A binder for this site on the WDR4-like non-catalytic subunit of tRNA (guanine-N(7)-)-methyltransferase faced a mixed chemical problem. It had to cover strands bearing leucines and aromatic rings while also meeting loops rich in acidic and basic side chains. The starting point was a 64-residue minibinder with three helices. All the complexes here were modeled, so every binding outcome is a prediction and none is a measurement.

Target: DDGLFVFDCINAEKPTLGNQGQDGKQTDKGSDDILAFAFSPSGDYFALTDDNKRLILFRTKPSWECVSIRCVTRRCTSLIITAAEDKILVADKSGDVYSYSITEPQADGKLELGHLSLLLDVALSPDDRYILTADRDEKIRVSLAKAPYYIVSFCLGHREFVSKIFVIPNCPDLLLSASGDSTLRLWEYKSGEEVYCCHLSSICGTETAKTDQ

Starting binder: MRRVEPSELEEAVREVLGQAGDGVDEAIFEEAFPSLLAFFEKMDNDPEYQALHAEMEARRRAAQ

This is the structural model for those sequences.
Amino acid sequence: DDGLFVFDCINAEKPTLGNQGQDGKQTDKGSDDILAFAFSPSGDYFALTDDNKRLILFRTKPSWECVSIRCVTRRCTSLIITAAEDKILVADKSGDVYSYSITEPQADGKLELGHLSLLLDVALSPDDRYILTADRDEKIRVSLAKAPYYIVSFCLGHREFVSKIFVIPNCPDLLLSASGDSTLRLWEYKSGEEVYCCHLSSICGTETAKTDQ
Amino acid sequence: MRRVEPSELEEAVREVLGQAGDGVDEAIFEEAFPSLLAFFEKMDNDPEYQALHAEMEARRRAAQ
Repeated sequence: DDGLFVFDCINAEKPTLGNQGQDGKQTDKGSDDILAFAFSPSGDYFALTDDNKRLILFRTKPSWECVSIRCVTRRCTSLIITAAEDKILVADKSGDVYSYSITEPQADGKLELGHLSLLLDVALSPDDRYILTADRDEKIRVSLAKAPYYIVSFCLGHREFVSKIFVIPNCPDLLLSASGDSTLRLWEYKSGEEVYCCHLSSICGTETAKTDQ
Repeated sequence: MRRVEPSELEEAVREVLGQAGDGVDEAIFEEAFPSLLAFFEKMDNDPEYQALHAEMEARRRAAQ
């Protein structure tokens, strides 16, 4: 028992897609590339999605085992597991966020937030109160997790698609973002206030930023 | 010219995280950095990301 766990994604069961993709012959070839993955905050769970629209949930303790393989509607761009460790949030290219139960690991996904622009990343506040989404249209949206159609704020300032967002664990009101505009920015996301901007093409790109907290 | 050097990105990420205050440490950097590096490497060389950039520019011109 050396702590190595191997899962053969190529030979793993492919879930039945009961309401889509009925052409059979054209859909027999897919990549098994992993598109997104995350550990739960405790490390007890690990989830990944792949290019075959599979969501695969693993339990890591007492030893690694596959708990379920479920189907997602569209290719995932990012996923995250809630601090409560009861749900997996999946952001996809259709601009939707779905939740998938961990406690009912065979349950279908539930649409939490829809009709957004193409989502490139999703994050949660550490207390599970806020869902943060980054999209192609330069926006970071902050929504209430319990009522995701309610907008708490937008973090606006990026000049290109926003592809990565990261809530800072020890400073839970702060968000780091990265964009195709070649900047990294720091935000107080509940208010939408930009705290700092660093330009990757310039050593001095941060000289105008201030932090007065 | 568009290639992001890993050391340049590391410096920038540490600079930004440093603005977040005393709660940020090496473990937080190690959590954030790999995905940021992967993104910036794709931005320079991935046609899908280049297409996103071109689409954004076209929308911006059309809105003028």

Each variant was compared with the parent sequence, meaning the best design up to that point.

## Variant 1: E48S

Against the parent sequence, E48S was predicted to be about equivalent. Glu48, in the binder's third helix, had formed a salt bridge with target Lys93, while serine found no steady partner. The bridge apparently contributed little, and the parent stayed.

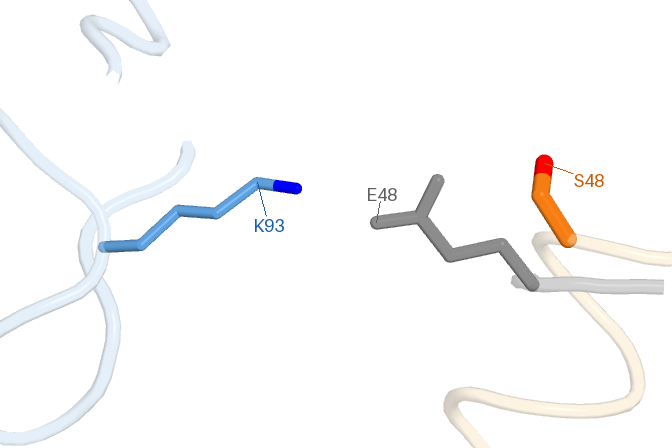
E48S near target Lys93, with the old side chain gray, the new one orange and target residues blue. These views use one predicted model apiece and draw its polar contacts as dashes; the text goes by what most predictions agree on, which may be fewer bonds.

## Variant 2: F40M, E48P, E57R

What F40M, E48P and E57R did to predicted binding was weaken it sharply. Phe40, in the second helix, had rested on target Ala178, Leu184 and Leu200, but methionine only grazed Leu200. Pro48 lost the bridge to target Lys93, while Arg57 turned a like-charge encounter with target Glu160 into a salt bridge. Lost hydrophobic packing and a helix-straining proline were both plausible culprits. The set was dropped.

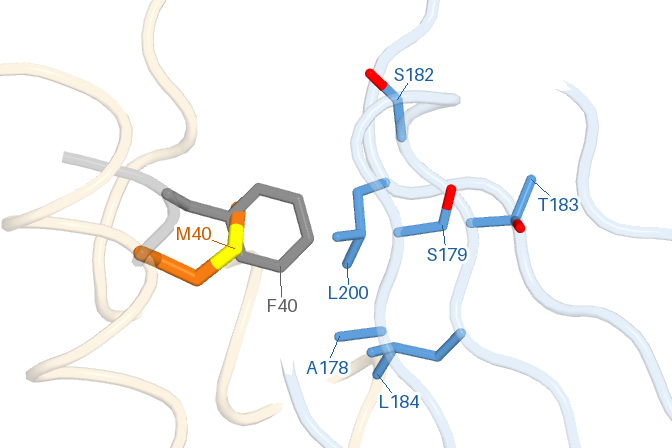
F40M among target Ala178, Leu184 and Leu200.

## Variant 3: V24I

V24I, in the loop after the binder's first helix, had a neutral influence on modeled binding. Valine had brushed target Ile168 and Cys171, and isoleucine brushed Ile168 and Asn170. The extra carbon found no real packing and was not kept.

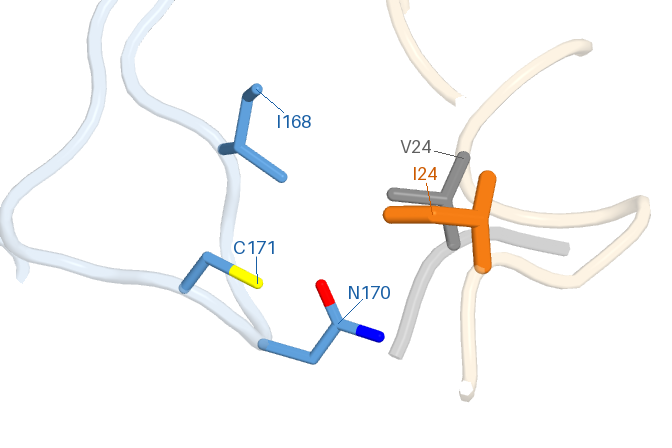
V24I beside target Ile168, Asn170 and Cys171.

## Variant 4: E8A, Q19A, E55Q

Consider E8A, Q19A and E55Q, which together left predicted binding about the same. In the first helix, Ala8 gave up glutamate's faint contact with target Leu200 and Ser201, while Ala19 still lay against target Tyr196. Gln55, in the third helix, lost the salt bridge to target Arg136, suggesting another dispensable ion pair. The parent stood.

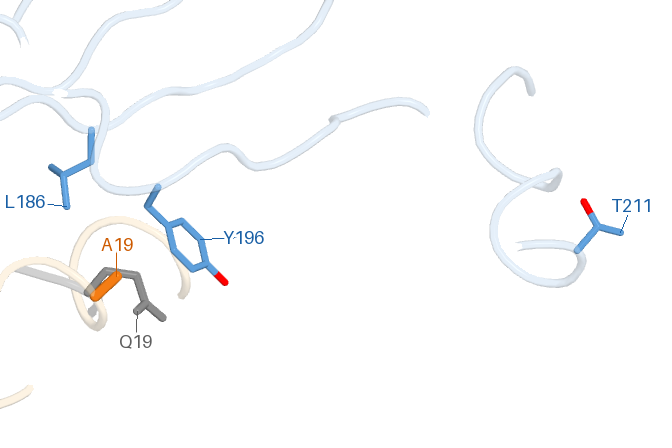
Q19A near target Leu186 and Tyr196.

## Variant 5: R60Q

R60Q came out level with the parent sequence in the predictions. Near the binder's C-terminus, glutamine lost arginine's salt bridge to target Glu138 but preserved the hydrogen bond to the backbone of target Arg159. A neutral donor seemed sufficient, though it was not adopted.

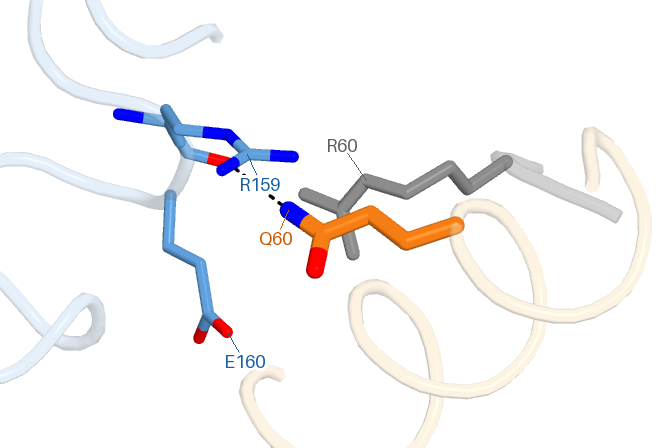
R60Q near target Arg159 and Glu160, with the old binder laid onto the new pose.

## Variant 6: E48K

What E48K did to computed binding was leave it essentially as it was. The charge reversal removed the bridge to target Lys93, and the new lysine made no lasting contact. As with serine, the pairing looked optional. The parent was retained.

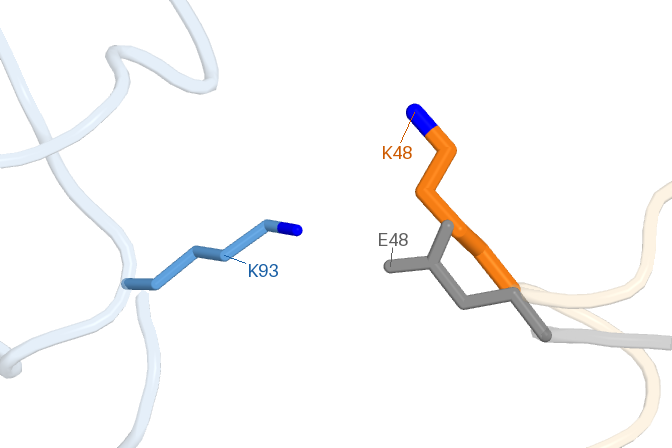
E48K near target Lys93.

## Variant 7: F39L

F39L, in the binder's second helix, favored binding in the model. Phenylalanine had spread across target Phe161, Ser163, Lys164, Ala178 and Ser179. Leucine met only Ser163 and Lys164, while binder Met43 shifted from target Gly180 onto Phe161. The smaller side chain may have let the helix settle more comfortably despite touching less. This became the parent sequence.

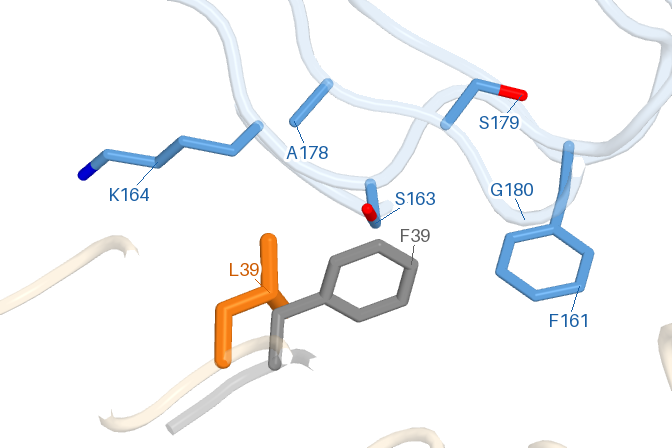
F39L among target Phe161, Ser163, Lys164 and Ala178.

## Variant 8: I28E

Consider I28E, which greatly worsened predicted binding. Ile28, in the second helix, had nestled against target Phe166, Ile168, Pro169 and Asn170. With glutamate, the binder could not be placed reliably, so its new contacts were unknown. Stripping water from a carboxylate on this largely nonpolar patch was probably too costly. Isoleucine stayed.

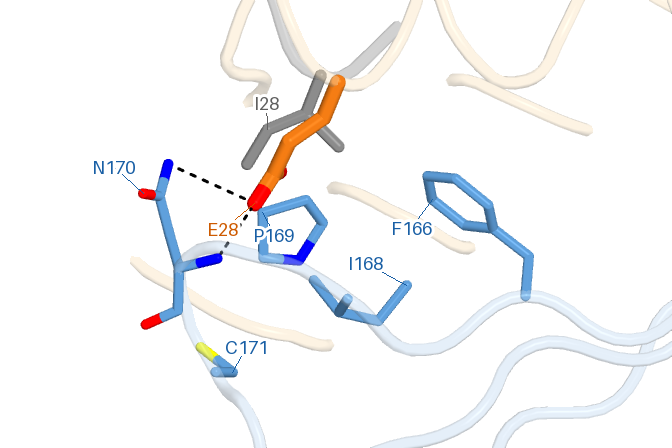
I28E by target Phe166, Ile168, Pro169 and Asn170.

## Variant 9: R59W

Relative to the parent sequence, R59W was predicted to be worse. Arg59, in the third helix, had paired with target Asp137 despite the nearby positive charge of target Arg136. Tryptophan merely skimmed Arg136. The ring seemingly offered nothing to replace that salt bridge, and it was discarded.

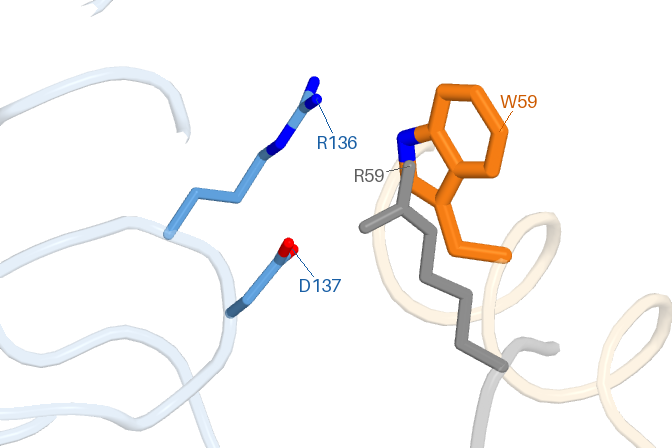
R59W next to target Arg136 and Asp137.

## Variant 10: A20F

What A20F did to modeled binding was weaken it severely. Ala20, in the first helix, had lightly touched target Ile168, Cys171, Leu174 and Leu186. Phenylalanine pressed against the first three, but binder Leu17 lost its hold on Ile168. The ring likely overfilled a tight space and displaced its neighbor, so alanine remained.

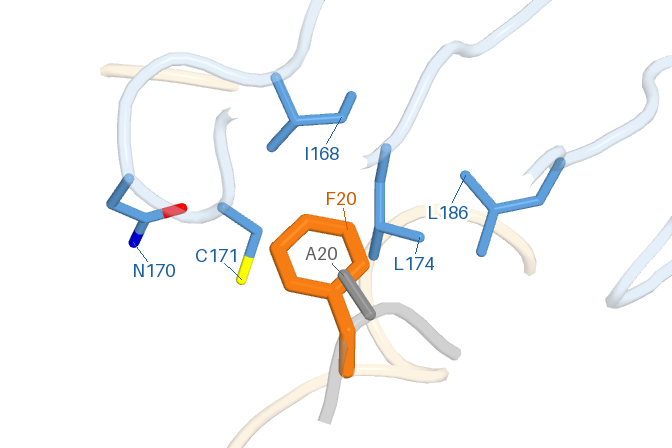
A20F among target Ile168, Cys171, Leu174 and Leu186.

## Variant 11: E8S, L9Y, L17I

E8S, L9Y and L17I, all in the first helix, disfavored predicted binding. Ser8 traded a faint touch on target Leu200 for one on Ile203, and Tyr9 added Ile203 to leucine's Leu200 contact. Ile17 barely reached target Leu176, where leucine had packed on both it and Ile168. Binder Ala12 and Phe40 also lost some packing. The helix may have seated less well, though no single swap could be blamed. None was kept.

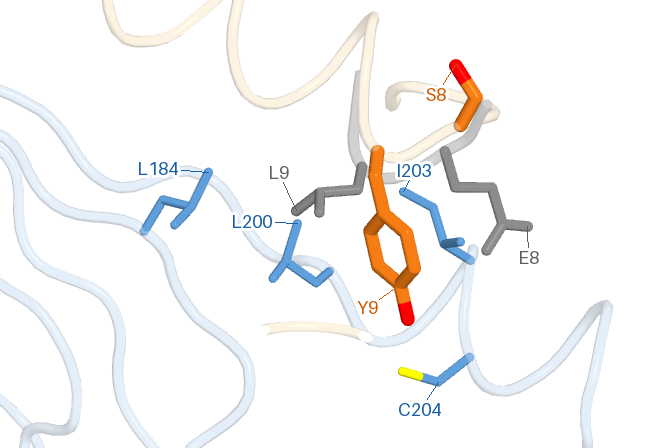
L9Y and E8S near target Leu200 and Ile203.

## Variant 12: Q19A

Consider Q19A on its own, which left computed binding about where it was. Alanine lay against target Tyr196 as glutamine had, suggesting that the amide was unnecessary. The parent was unchanged.

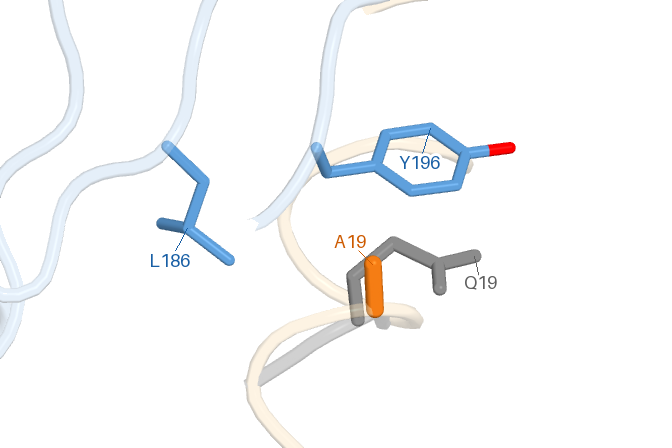
Q19A beside target Leu186 and Tyr196.

## Variant 13: E8Q, E31T, M56F

E8Q, E31T and M56F together beat the parent sequence in predicted binding. Gln8 hydrogen-bonded to the backbone of target Leu200, a residue glutamate had only grazed. Unlike a carboxylate, its amide could donate a hydrogen bond. Thr31, in the second helix, kept the contact with target Phe166. Phe56, in the third, rested on target Glu160, where methionine had also reached Glu138. All three were carried forward, with the credit undivided.

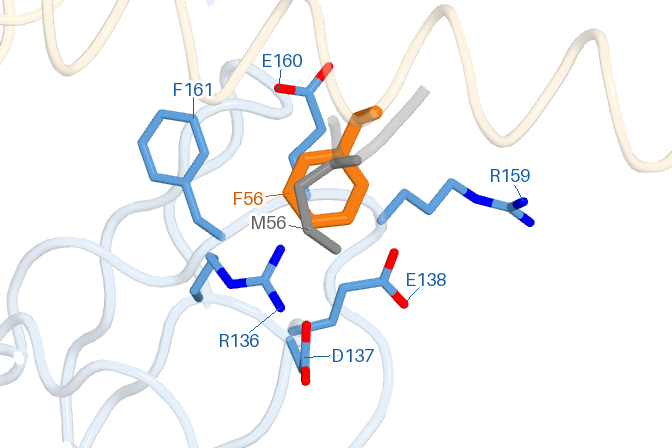
M56F near target Glu138, Arg159, Glu160 and Phe161.

## Variant 14: T31E

What T31E did to predicted binding was leave it much the same. The restored glutamate leaned on target Phe166 just as threonine had, so the preceding gain probably came from Gln8, Phe56 or both. Threonine stayed.

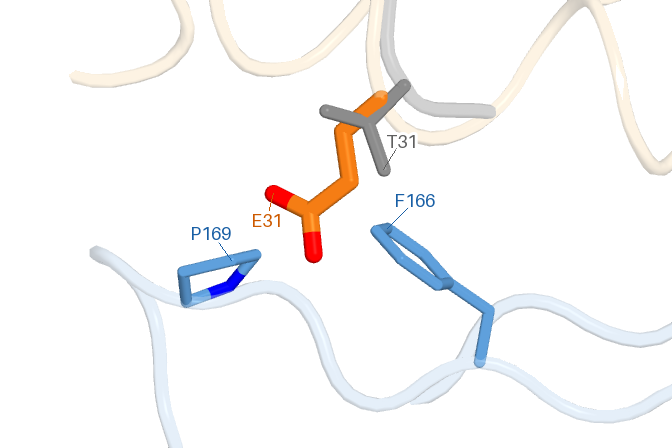
T31E near target Phe166 and Pro169.

## Variant 15: L39I

L39I, within the binding face of the second helix, favored modeled binding. Isoleucine touched the same target residues, Ser163 and Lys164. Nearby, binder Met43 gained target Ser163 and binder Tyr49 gained target Leu120. As with F39L, the shape at this position seemed to help by adjusting how neighbors sat. This became the parent sequence.

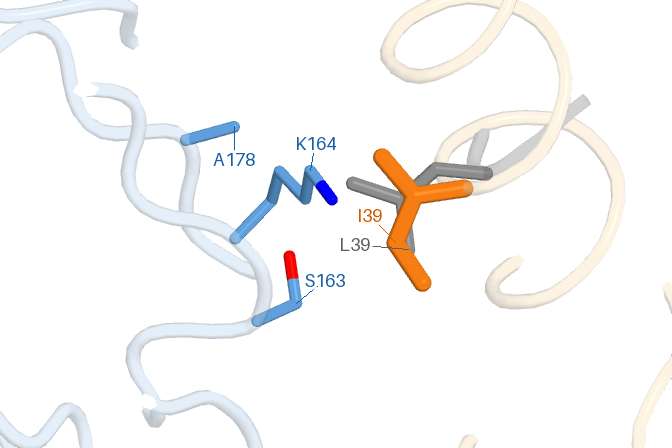
L39I by target Ser163, Lys164 and Ala178.

## Variant 16: E15D, I28V, F40Y

Consider E15D, I28V and F40Y, which had little net effect on predicted binding. Asp15, in the first helix, kept the hydrogen bond to target Tyr196. Val28 held target Pro169 but lost Ile168 and Asn170. Tyr40 preserved phenylalanine's packing and added a hydrogen bond to the backbone of target Thr183. These conservative swaps were either tolerated or offset one another, and the parent stood.

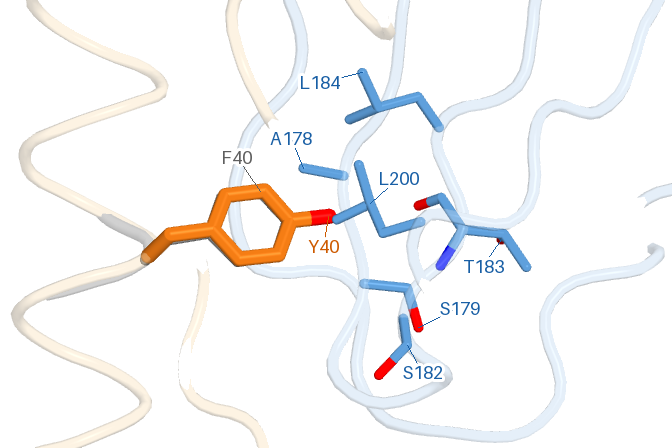
F40Y among target Ala178, Thr183, Leu184 and Leu200.

## Variant 17: Y49H, E55S, F56L

Y49H, E55S and F56L were predicted to fall far below the parent sequence. Tyr49 had covered target Leu120 and Phe161, Glu55 had paired with target Arg136, and Phe56 had by now spread over target Glu138, Arg159, Glu160 and Phe161. None of the replacements held a steady contact. Since the Glu55 bridge had seemed expendable earlier, losing the large rings was the likelier reason the third helix lost its grip. The set was dropped.

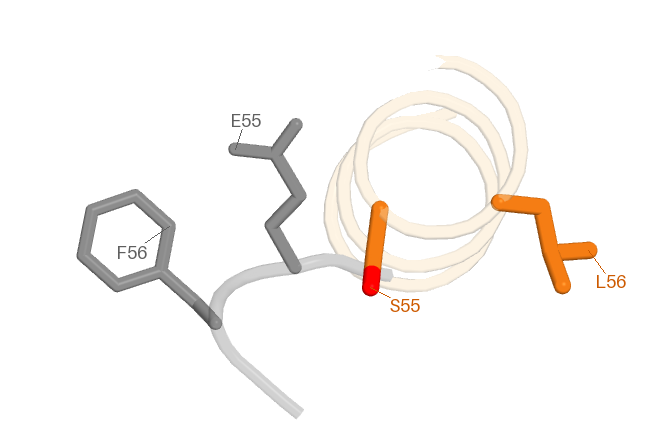
F56L and E55S, with the old binder laid onto the new pose and no target residue close enough to draw.

## Variant 18: Q19F, E48Y, E55Y

What Q19F, E48Y and E55Y did to computed binding was leave it roughly unchanged. Phe19 extended beyond target Tyr196 to Leu186 and Val195. Tyr48 exchanged the bridge to target Lys93 for a hydrogen bond to target Arg136, while Tyr55 lost its own Arg136 pairing. Binder Leu17 also slipped off target Leu176, so gains and losses may have canceled. The parent was kept.

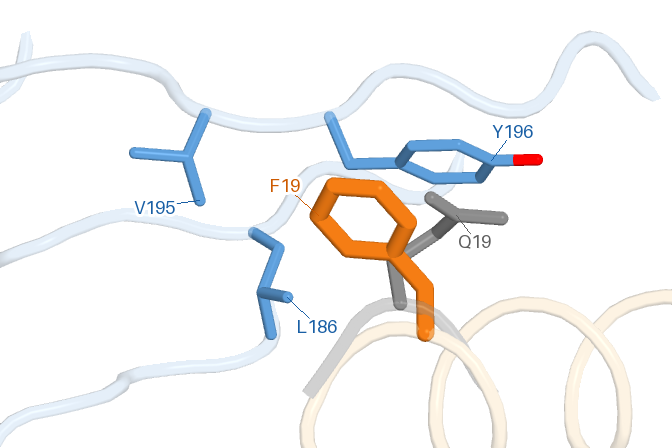
Q19F against target Leu186, Val195 and Tyr196.

## What this target wants

The best design came from variant 15 and carried E8Q, E31T, F39I and M56F. Its predicted binding was far better than that of the starting binder, and its interface was modeled with confidence.

Final binder: MRRVEPSQLEEAVREVLGQAGDGVDEAIFETAFPSLLAIFEKMDNDPEYQALHAEFEARRRAAQ

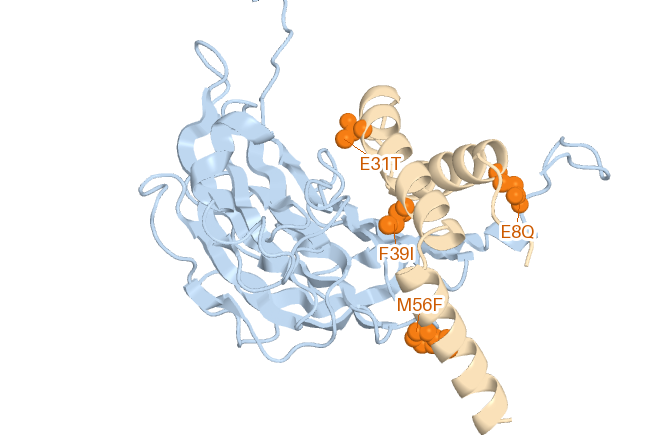
The final complex, with the target pale blue, the binder pale orange and side chains that differ from the start as orange spheres.

The predictions favored a closely fitted hydrophobic face. Binder Leu9, Val16, Leu17 and Phe40 covered the target surface formed by Leu176, Leu184, Leu186 and Leu200, and the results pointed toward keeping a ring at position 40. Binder position 28 called for a nonpolar side chain by target Pro169, and position 20 for a small one. At position 39, isoleucine outdid leucine, which outdid phenylalanine.

In the binder's third helix, the models favored large aromatics at 49 and 56 around target Phe161, and arginine at 59 facing target Asp137. Glutamine at binder position 8 may also have helped by reaching the target backbone. Binder positions 19, 31, 48, 55 and 60 were more forgiving, even where a swap cost a salt bridge.

The changes to avoid, by these predictions, were a negative charge at 28, a bulky ring at 20, tryptophan at 59 and, probably, shrinking the aromatics at 49 and 56 together.